Interviewer: What is the target, and where does the binder sit?

Designer: It is the bacterial UPF0235 protein UR26_C0008G0009. A nanobody is modelled against its N-terminal strand, a helix and the loop beyond that helix. The structures and outcomes here all come from computational prediction, with no binding measured.

Interviewer: The target sequence is: MAVIFEVKVVPSSGCNKWVMDKSGKLKCYLKSAPERGLANYELISLIAKALKLTKMDVEIVSGQTSRNKKVKVLADIKLSDILEKLGVKDIDLGRQGNILG

The starting nanobody is: DVQLQESGGGSVQAGGSLTLSCTASGLDVRISEMGWYRQAPGKERELIATILYGPLMAYKDSVQGRFIITRDNTGDNTKSTVTLQMNRLKPEDTAVYYCNTRDILTGEETWGQGTRVTVSS

Modelled complex:
Amino acid sequence: MAVIFEVKVVPSSGCNKWVMDKSGKLKCYLKSAPERGLANYELISLIAKALKLTKMDVEIVSGQTSRNKKVKVLADIKLSDILEKLGVKDIDLGRQGNILG
Amino acid sequence: DVQLQESGGGSVQAGGSLTLSCTASGLDVRISEMGWYRQAPGKERELIATILYGPLMAYKDSVQGRFIITRDNTGDNTKSTVTLQMNRLKPEDTAVYYCNTRDILTGEETWGQGTRVTVSS
Repeated sequence: MAVIFEVKVVPSSGCNKWVMDKSGKLKCYLKSAPERGLANYELISLIAKALKLTKMDVEIVSGQTSRNKKVKVLADIKLSDILEKLGVKDIDLGRQGNILG
Repeated sequence: DVQLQESGGGSVQAGGSLTLSCTASGLDVRISEMGWYRQAPGKERELIATILYGPLMAYKDSVQGRFIITRDNTGDNTKSTVTLQMNRLKPEDTAVYYCNTRDILTGEETWGQGTRVTVSS
């Protein structure tokens, strides 16, 4: 029914962007400042839109005041499919870097 | 071809722990998603936990905090061992547990033979 995955957020950026860093962590660049829940609201909205869910189907279950968050989505979906729908193009982390092997 | 070796199943009393292991070979670990599914009698196979090359993992909400998935890759990226540590087991965790690999570029999947886990009350 639902899955939980981790996201590292980078607030106060000039754009919205999803990347996998070379250590394998999923990062989300947000336009909103981290204060007053603005970054959290933006994160929930981006994920809901990408997965074609409502905002009620996306919840930050850990890390509300931290850059390292656990997000719950009410969908029975594989992690690799989540990454594809978020637009993370280069999920081939070890092969693209040539330095991770 | 991808080869999977599963081990670690068995019977345990409710509240106990078991560890499942799955070693995959014949693949490129850097582009593989590995994980565990389970199928109880009369039910559909369900996803339990998955893990990518790095530390990124996802859990079914009903096992979050009780089950821990970990992955150890060989330095040449040709073999991977995924371990599912199952704690505080309940009778409803009784199922056949299947190791799964997915090539994230092609979508090709390989399934293990299944490992029976029985949790008695």

Numbering runs sequentially along each chain, with no antibody scheme. How do they meet?

Designer: The backbones of binder Y59 and D61 hydrogen bond to the target strand at I4 and A2. Binder L56 rests against hydrophobic target residues, while binder E33 and R102 engage the start of the helix, around target K78 to D81.

Interviewer: What does E33Y do in CDR1?

Designer: It is predicted to be strongly deleterious. The glutamate hydrogen bonds to target S80 and the backbone of L79, whereas the tyrosine design has no reliable placement. A bulky ring probably cannot replace a carboxylate at the start of a helix. The starting design remains the running best.

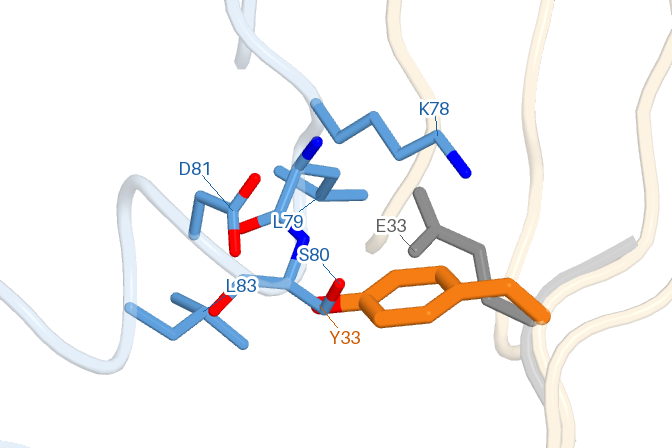
E33Y is overlaid on the earlier pose near target L79 and S80, with the old side chain gray, the new one orange and target residues blue. In every panel, a dashed line is a polar contact in that particular model; only those that persist from model to model count as bonds in the text.

Interviewer: And T50N, in CDR2?

Designer: That is predicted to be neutral. Threonine only grazes target L79 and asparagine rests against it, but a polar amide may gain little from touching leucine. T50 stays.

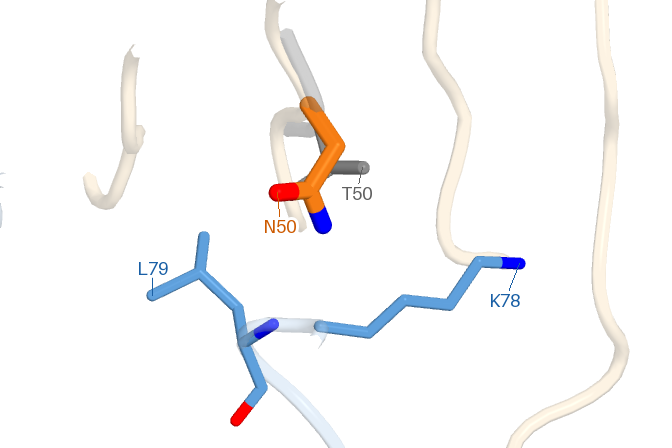
T50N is shown with target K78 and L79.

Interviewer: How about I104V+G107R in CDR3?

Designer: The pair is predicted to be beneficial and becomes the running best. The smaller valine still touches target S80 but gives up I91. Where glycine has no stable contact, arginine forms salt bridges with target D81 and E84, though binder E109 loses its bridge to target K78. Charge pairing with the acidic helix is a plausible reason, but this design cannot separate the mutations.

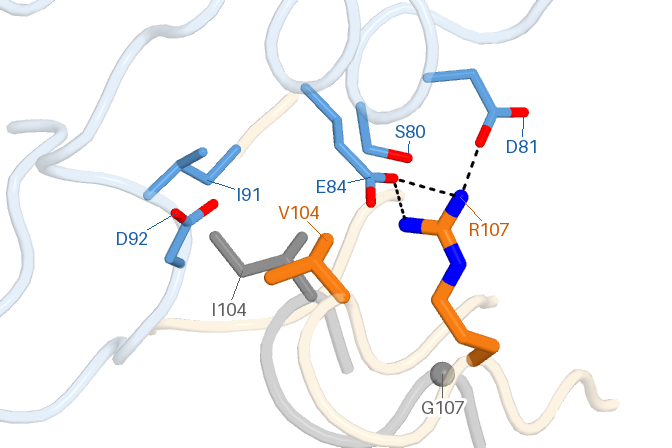
I104V+G107R is shown with target S80, D81, E84 and I91.

Interviewer: What happens with I31S in CDR1?

Designer: The prediction is neutral, so I31 stays. In this background, neither side chain holds a steady contact. Binder E109 regains its bridge to target K78, while binder Y37 loses its hydrogen bond to that lysine and E33 its packing against target L79.

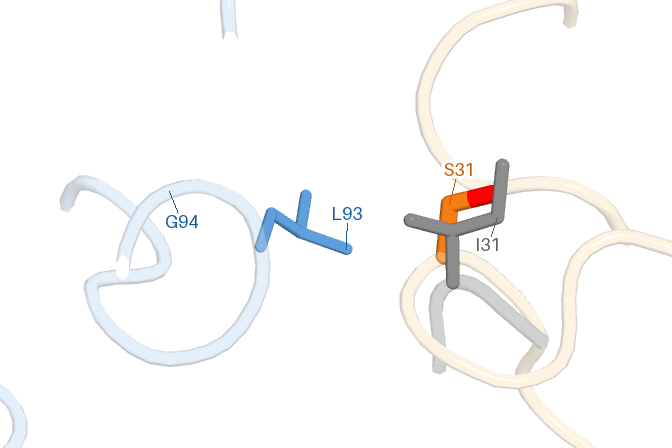
I31S appears near target L93 and G94.

Interviewer: And E33Y on this running best?

Designer: Again it is predicted to be strongly deleterious and is dropped. Here glutamate lies against target K78 and L79, hydrogen bonding to the L79 and S80 backbones and the S80 side chain. With tyrosine, no trustworthy arrangement emerges, suggesting that the altered CDR3 cannot replace this anchor.

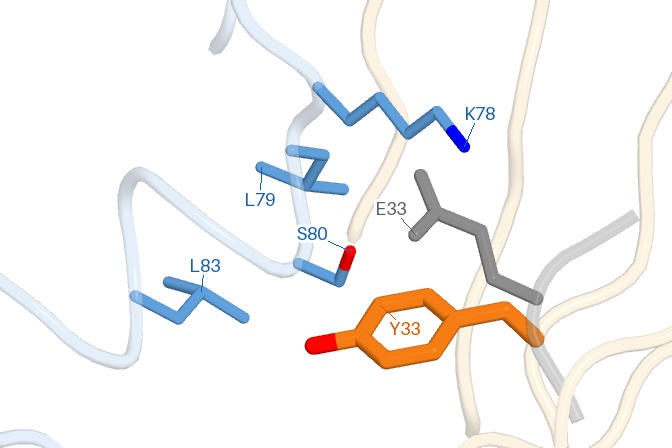
E33Y is shown beside target K78, L79, S80 and L83.

Interviewer: What about L56I in CDR2?

Designer: It is predicted to be deleterious. Leucine touches target M20, L26, L79 and L83; isoleucine keeps all but L83. Branching nearer the backbone may fit this patch less well. The returning salt bridge between binder E109 and target K78 does not make up the difference, and the mutation is dropped.

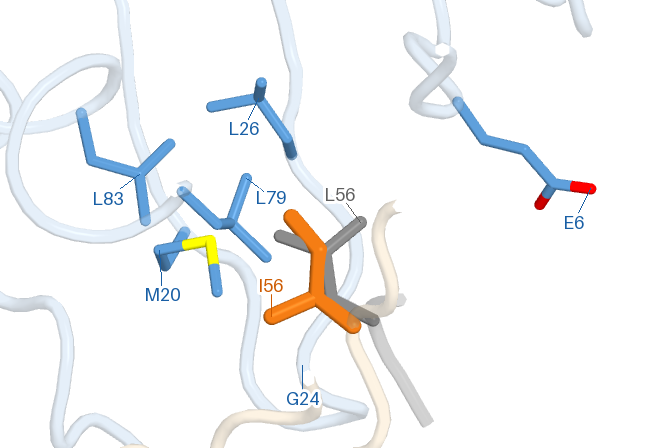
L56I is shown among target M20, L26, L79 and L83.

Interviewer: And L56Q?

Designer: Glutamine is predicted to be beneficial and joins the running best. It keeps contact with target L79 and trades the other hydrophobic contacts for hydrogen bonds to the backbones of target E6 and L26. Even a greasy patch can be bordered by available backbone groups, and glutamine seems long enough to reach them with its amide.

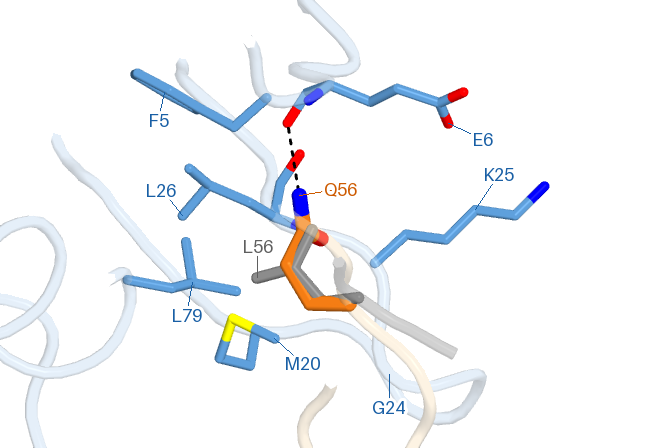
L56Q is shown among target E6, M20, L26 and L79.

Interviewer: How does I31V fare?

Designer: It is predicted to be neutral and is not kept. Isoleucine now touches target D92, and valine touches both D92 and R95, while binder E33 loses its packing against target L79. The extra loop contact brings no evident net gain.

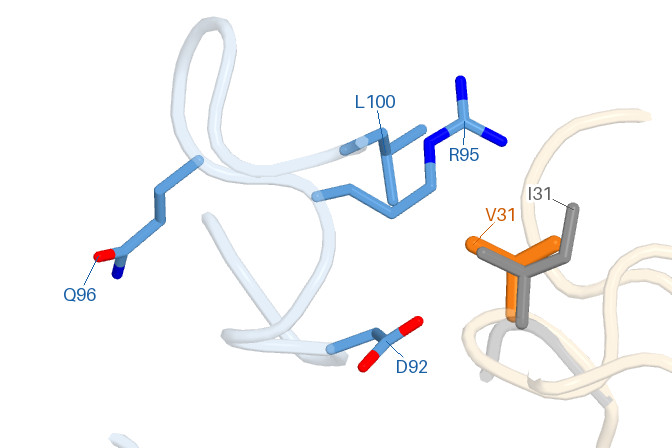
I31V appears beside target D92 and R95.

Interviewer: What about Y59L+R102S, in CDR2 and CDR3?

Designer: Together they are predicted to be neutral, and neither is carried forward. Leucine preserves the backbone hydrogen bond to target I4. Arginine bonds to target S80 and D81 but lies against the similarly charged K78; serine simply hydrogen bonds to K78.

Elsewhere, binder T50 gains a hydrogen bond to the target L79 backbone, and P55 meets target G24. However, binder Y37 and N100 lose hydrogen bonds to target K78, E33 loses packing against target L79, and R30 approaches the target's positive R95. Gains and losses may cancel, and neither mutation can be judged alone.

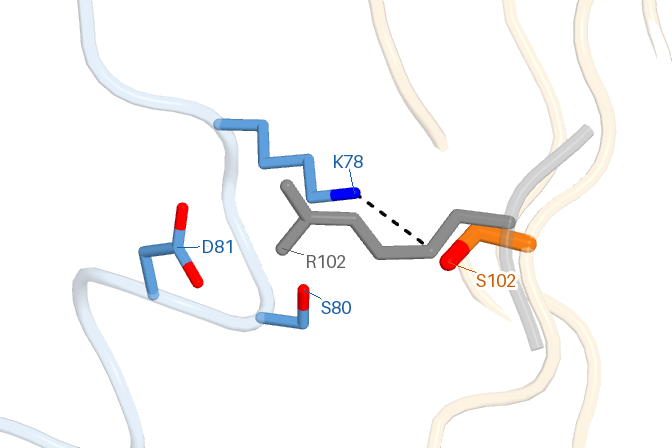
R102S is shown with target K78, S80 and D81.

Interviewer: What does the reversal R107G do?

Designer: It is predicted to be deleterious, so R107 stays. Glycine loses the salt bridges to target D81 and E84. Binder V104 picks up target L93, and E33 loses packing against target L79. Because valine remains, this design isolates the arginine and supports its contribution to the earlier pair.

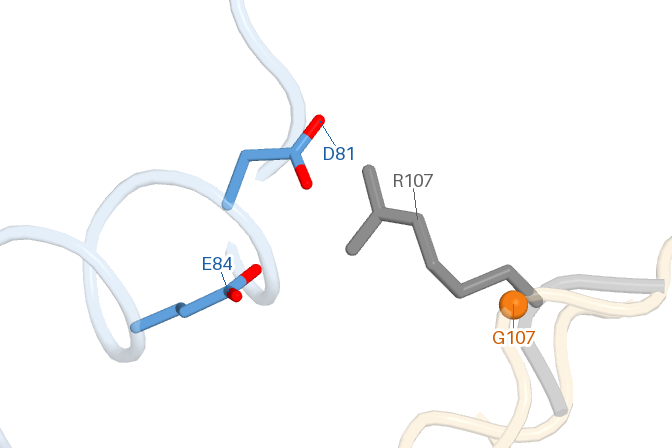
R107G is shown opposite target D81 and E84.

Interviewer: And R102E?

Designer: The predicted effect is strongly deleterious, and R102 stays. Glutamate replaces the like-charge encounter with target K78 with a salt bridge, but loses the bonds to target S80 and D81, although binder R107 gains a hydrogen bond to S80. Serine also lacks those bonds in the neutral pair, so the added negative charge near target D81 may be the greater problem.

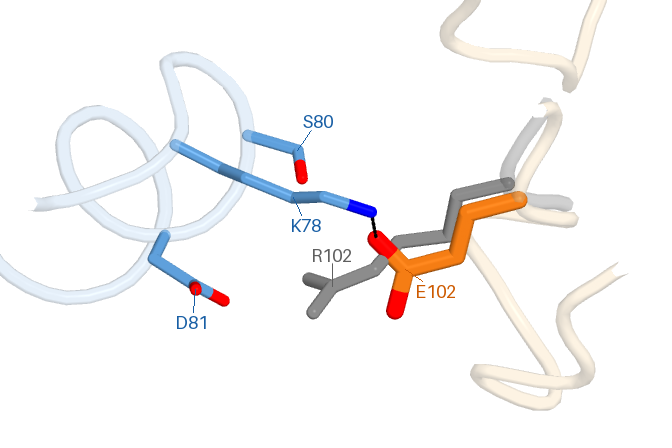
R102E appears with target K78, S80 and D81.

Interviewer: What happens with Y59I?

Designer: This mutation is predicted to be beneficial and enters the running best. The backbone hydrogen bond to target I4 persists. Binder T50 gains a hydrogen bond to the target L79 backbone, and P55 settles against target G24 and K25, while binder E33 and V104 lose packing against target L79 and S80, respectively. Isoleucine branches at its beta carbon and favors extended strands, which may help the backbones pair.

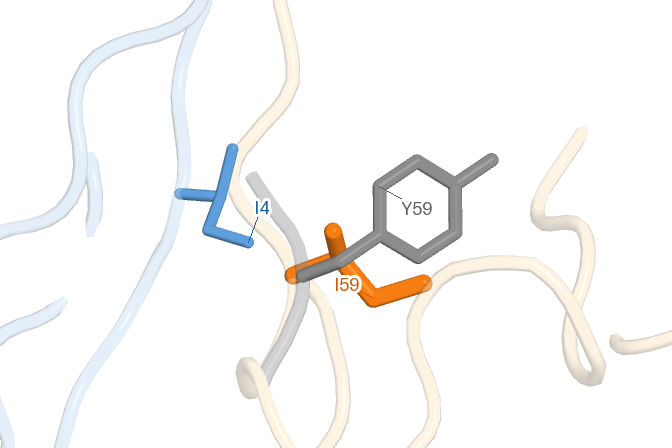
Y59I is shown beside target I4.

Interviewer: How about R30N in CDR1?

Designer: It comes out neutral in the prediction, so R30 stays. Arginine lies against target G94, and their backbones hydrogen bond. Asparagine touches target N98 instead, at no apparent cost.

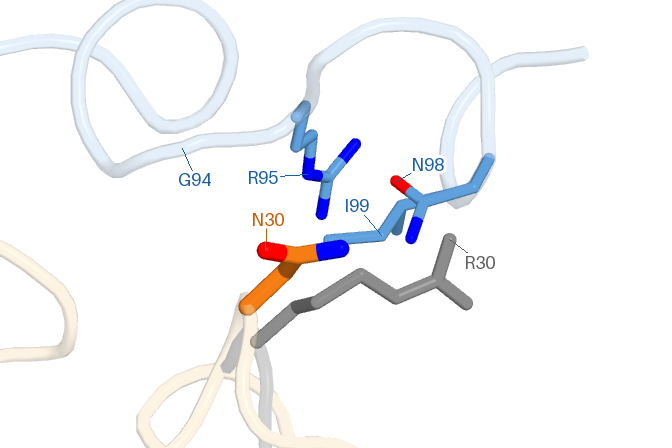
R30N is shown near target G94 and N98.

Interviewer: And R30E?

Designer: That too is predicted to be neutral and is not kept. Glutamate exchanges the target G94 contacts for packing against R95. Reversing the charge yields no salt bridge there.

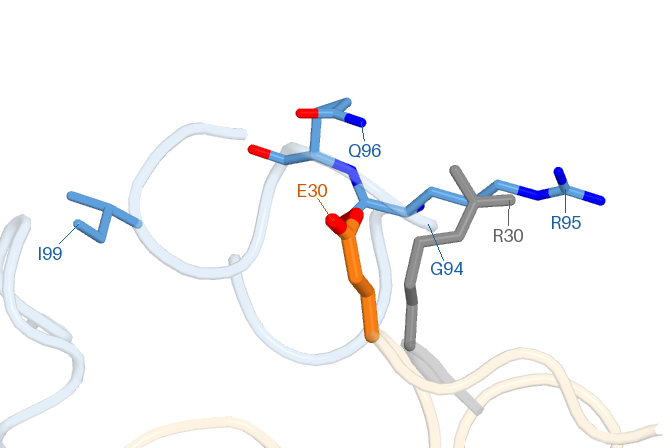
R30E is shown near target G94 and R95.

Interviewer: What does Q56N do?

Designer: It is predicted to be deleterious, leaving Q56 in place. In the running best, glutamine bonds to the target E6 and L26 backbones and touches M20, L26 and L79. Asparagine bonds to the target G24 and L26 backbones and touches K25. Being one carbon shorter, it apparently cannot span both the hydrophobic patch and E6.

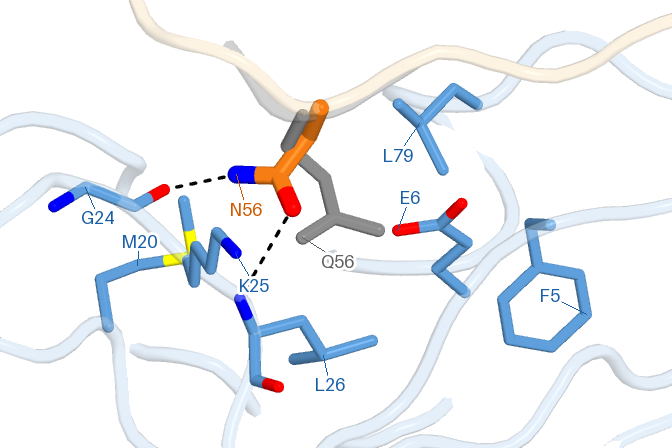
Q56N appears among target E6, G24, K25 and L26.

Interviewer: What about R30H?

Designer: Histidine is predicted to be neutral, and the running best is unchanged. The target G94 contacts vanish with no lasting replacement at this position, while binder K60 gains contact with target M1. The grip on G94 seems dispensable.

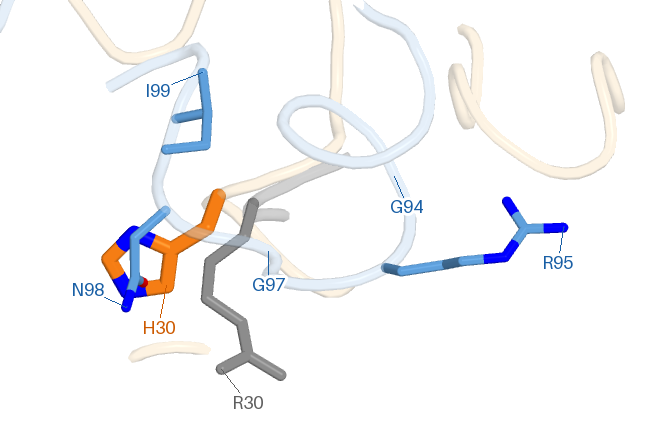
R30H is shown near target G94, R95 and N98.

Interviewer: And I59L?

Designer: It is predicted to be strongly deleterious, so I59 stays. The backbone bond to target I4 survives, but binder T50 loses its bond to target L79 and R30 its packing against target G94, while V104 regains target S80. Losing beta branching may shift the strand. Still, the contacts do not explain so large an effect, and leucine is tolerated in place of tyrosine alongside R102S, so context may matter.

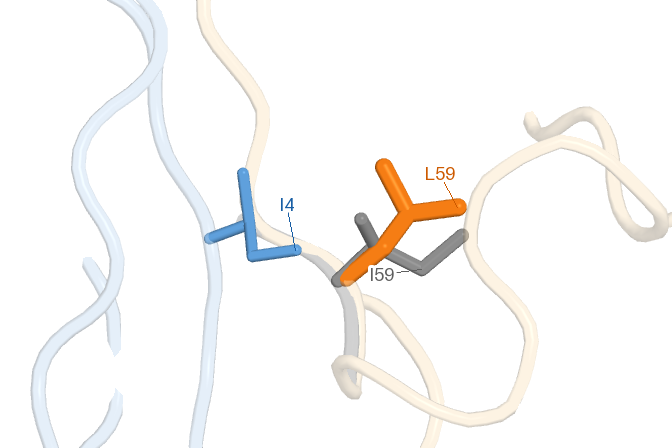
I59L is shown beside target I4.

Interviewer: Which design is best overall?

Designer: It carries L56Q+Y59I+I104V+G107R, a set predicted to be strongly beneficial relative to the start, with a confidently modelled interface. Its sequence is: DVQLQESGGGSVQAGGSLTLSCTASGLDVRISEMGWYRQAPGKERELIATILYGPQMAIKDSVQGRFIITRDNTGDNTKSTVTLQMNRLKPEDTAVYYCNTRDVLTREETWGQGTRVTVSS

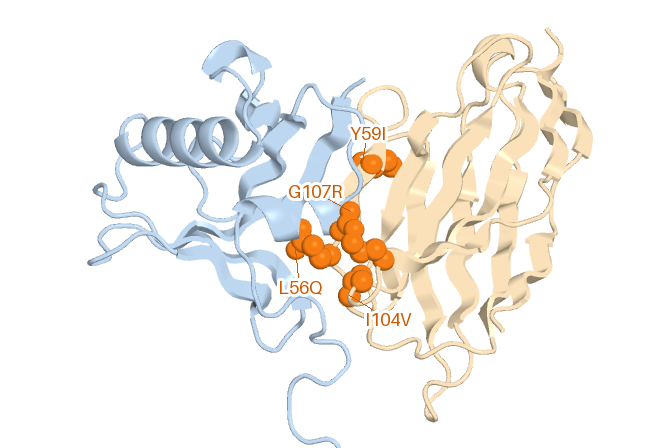
The whole complex shows the target in pale blue and the binder in pale orange, with side chains that differ from the start as orange spheres.

Interviewer: So what does this target want from a binder?

Designer: The predictions favor hydrogen bonds to its backbone and charges matched to its helix. On the binder, that means glutamate at 33 for the start of the helix, glutamine at 56 to reach backbone groups beside the hydrophobic patch, and isoleucine at 59, which pairs with the target strand along with D61. Arginine at 107 suits target D81 and E84, and arginine at 102 also engages D81.

They disfavor tyrosine at binder position 33, isoleucine or asparagine at 56, leucine replacing isoleucine at 59, glutamate at 102 and glycine at 107. The substitutions at 30 and 31 matter little, which suggests that the strand and helix carry this interface more than the loop beyond them.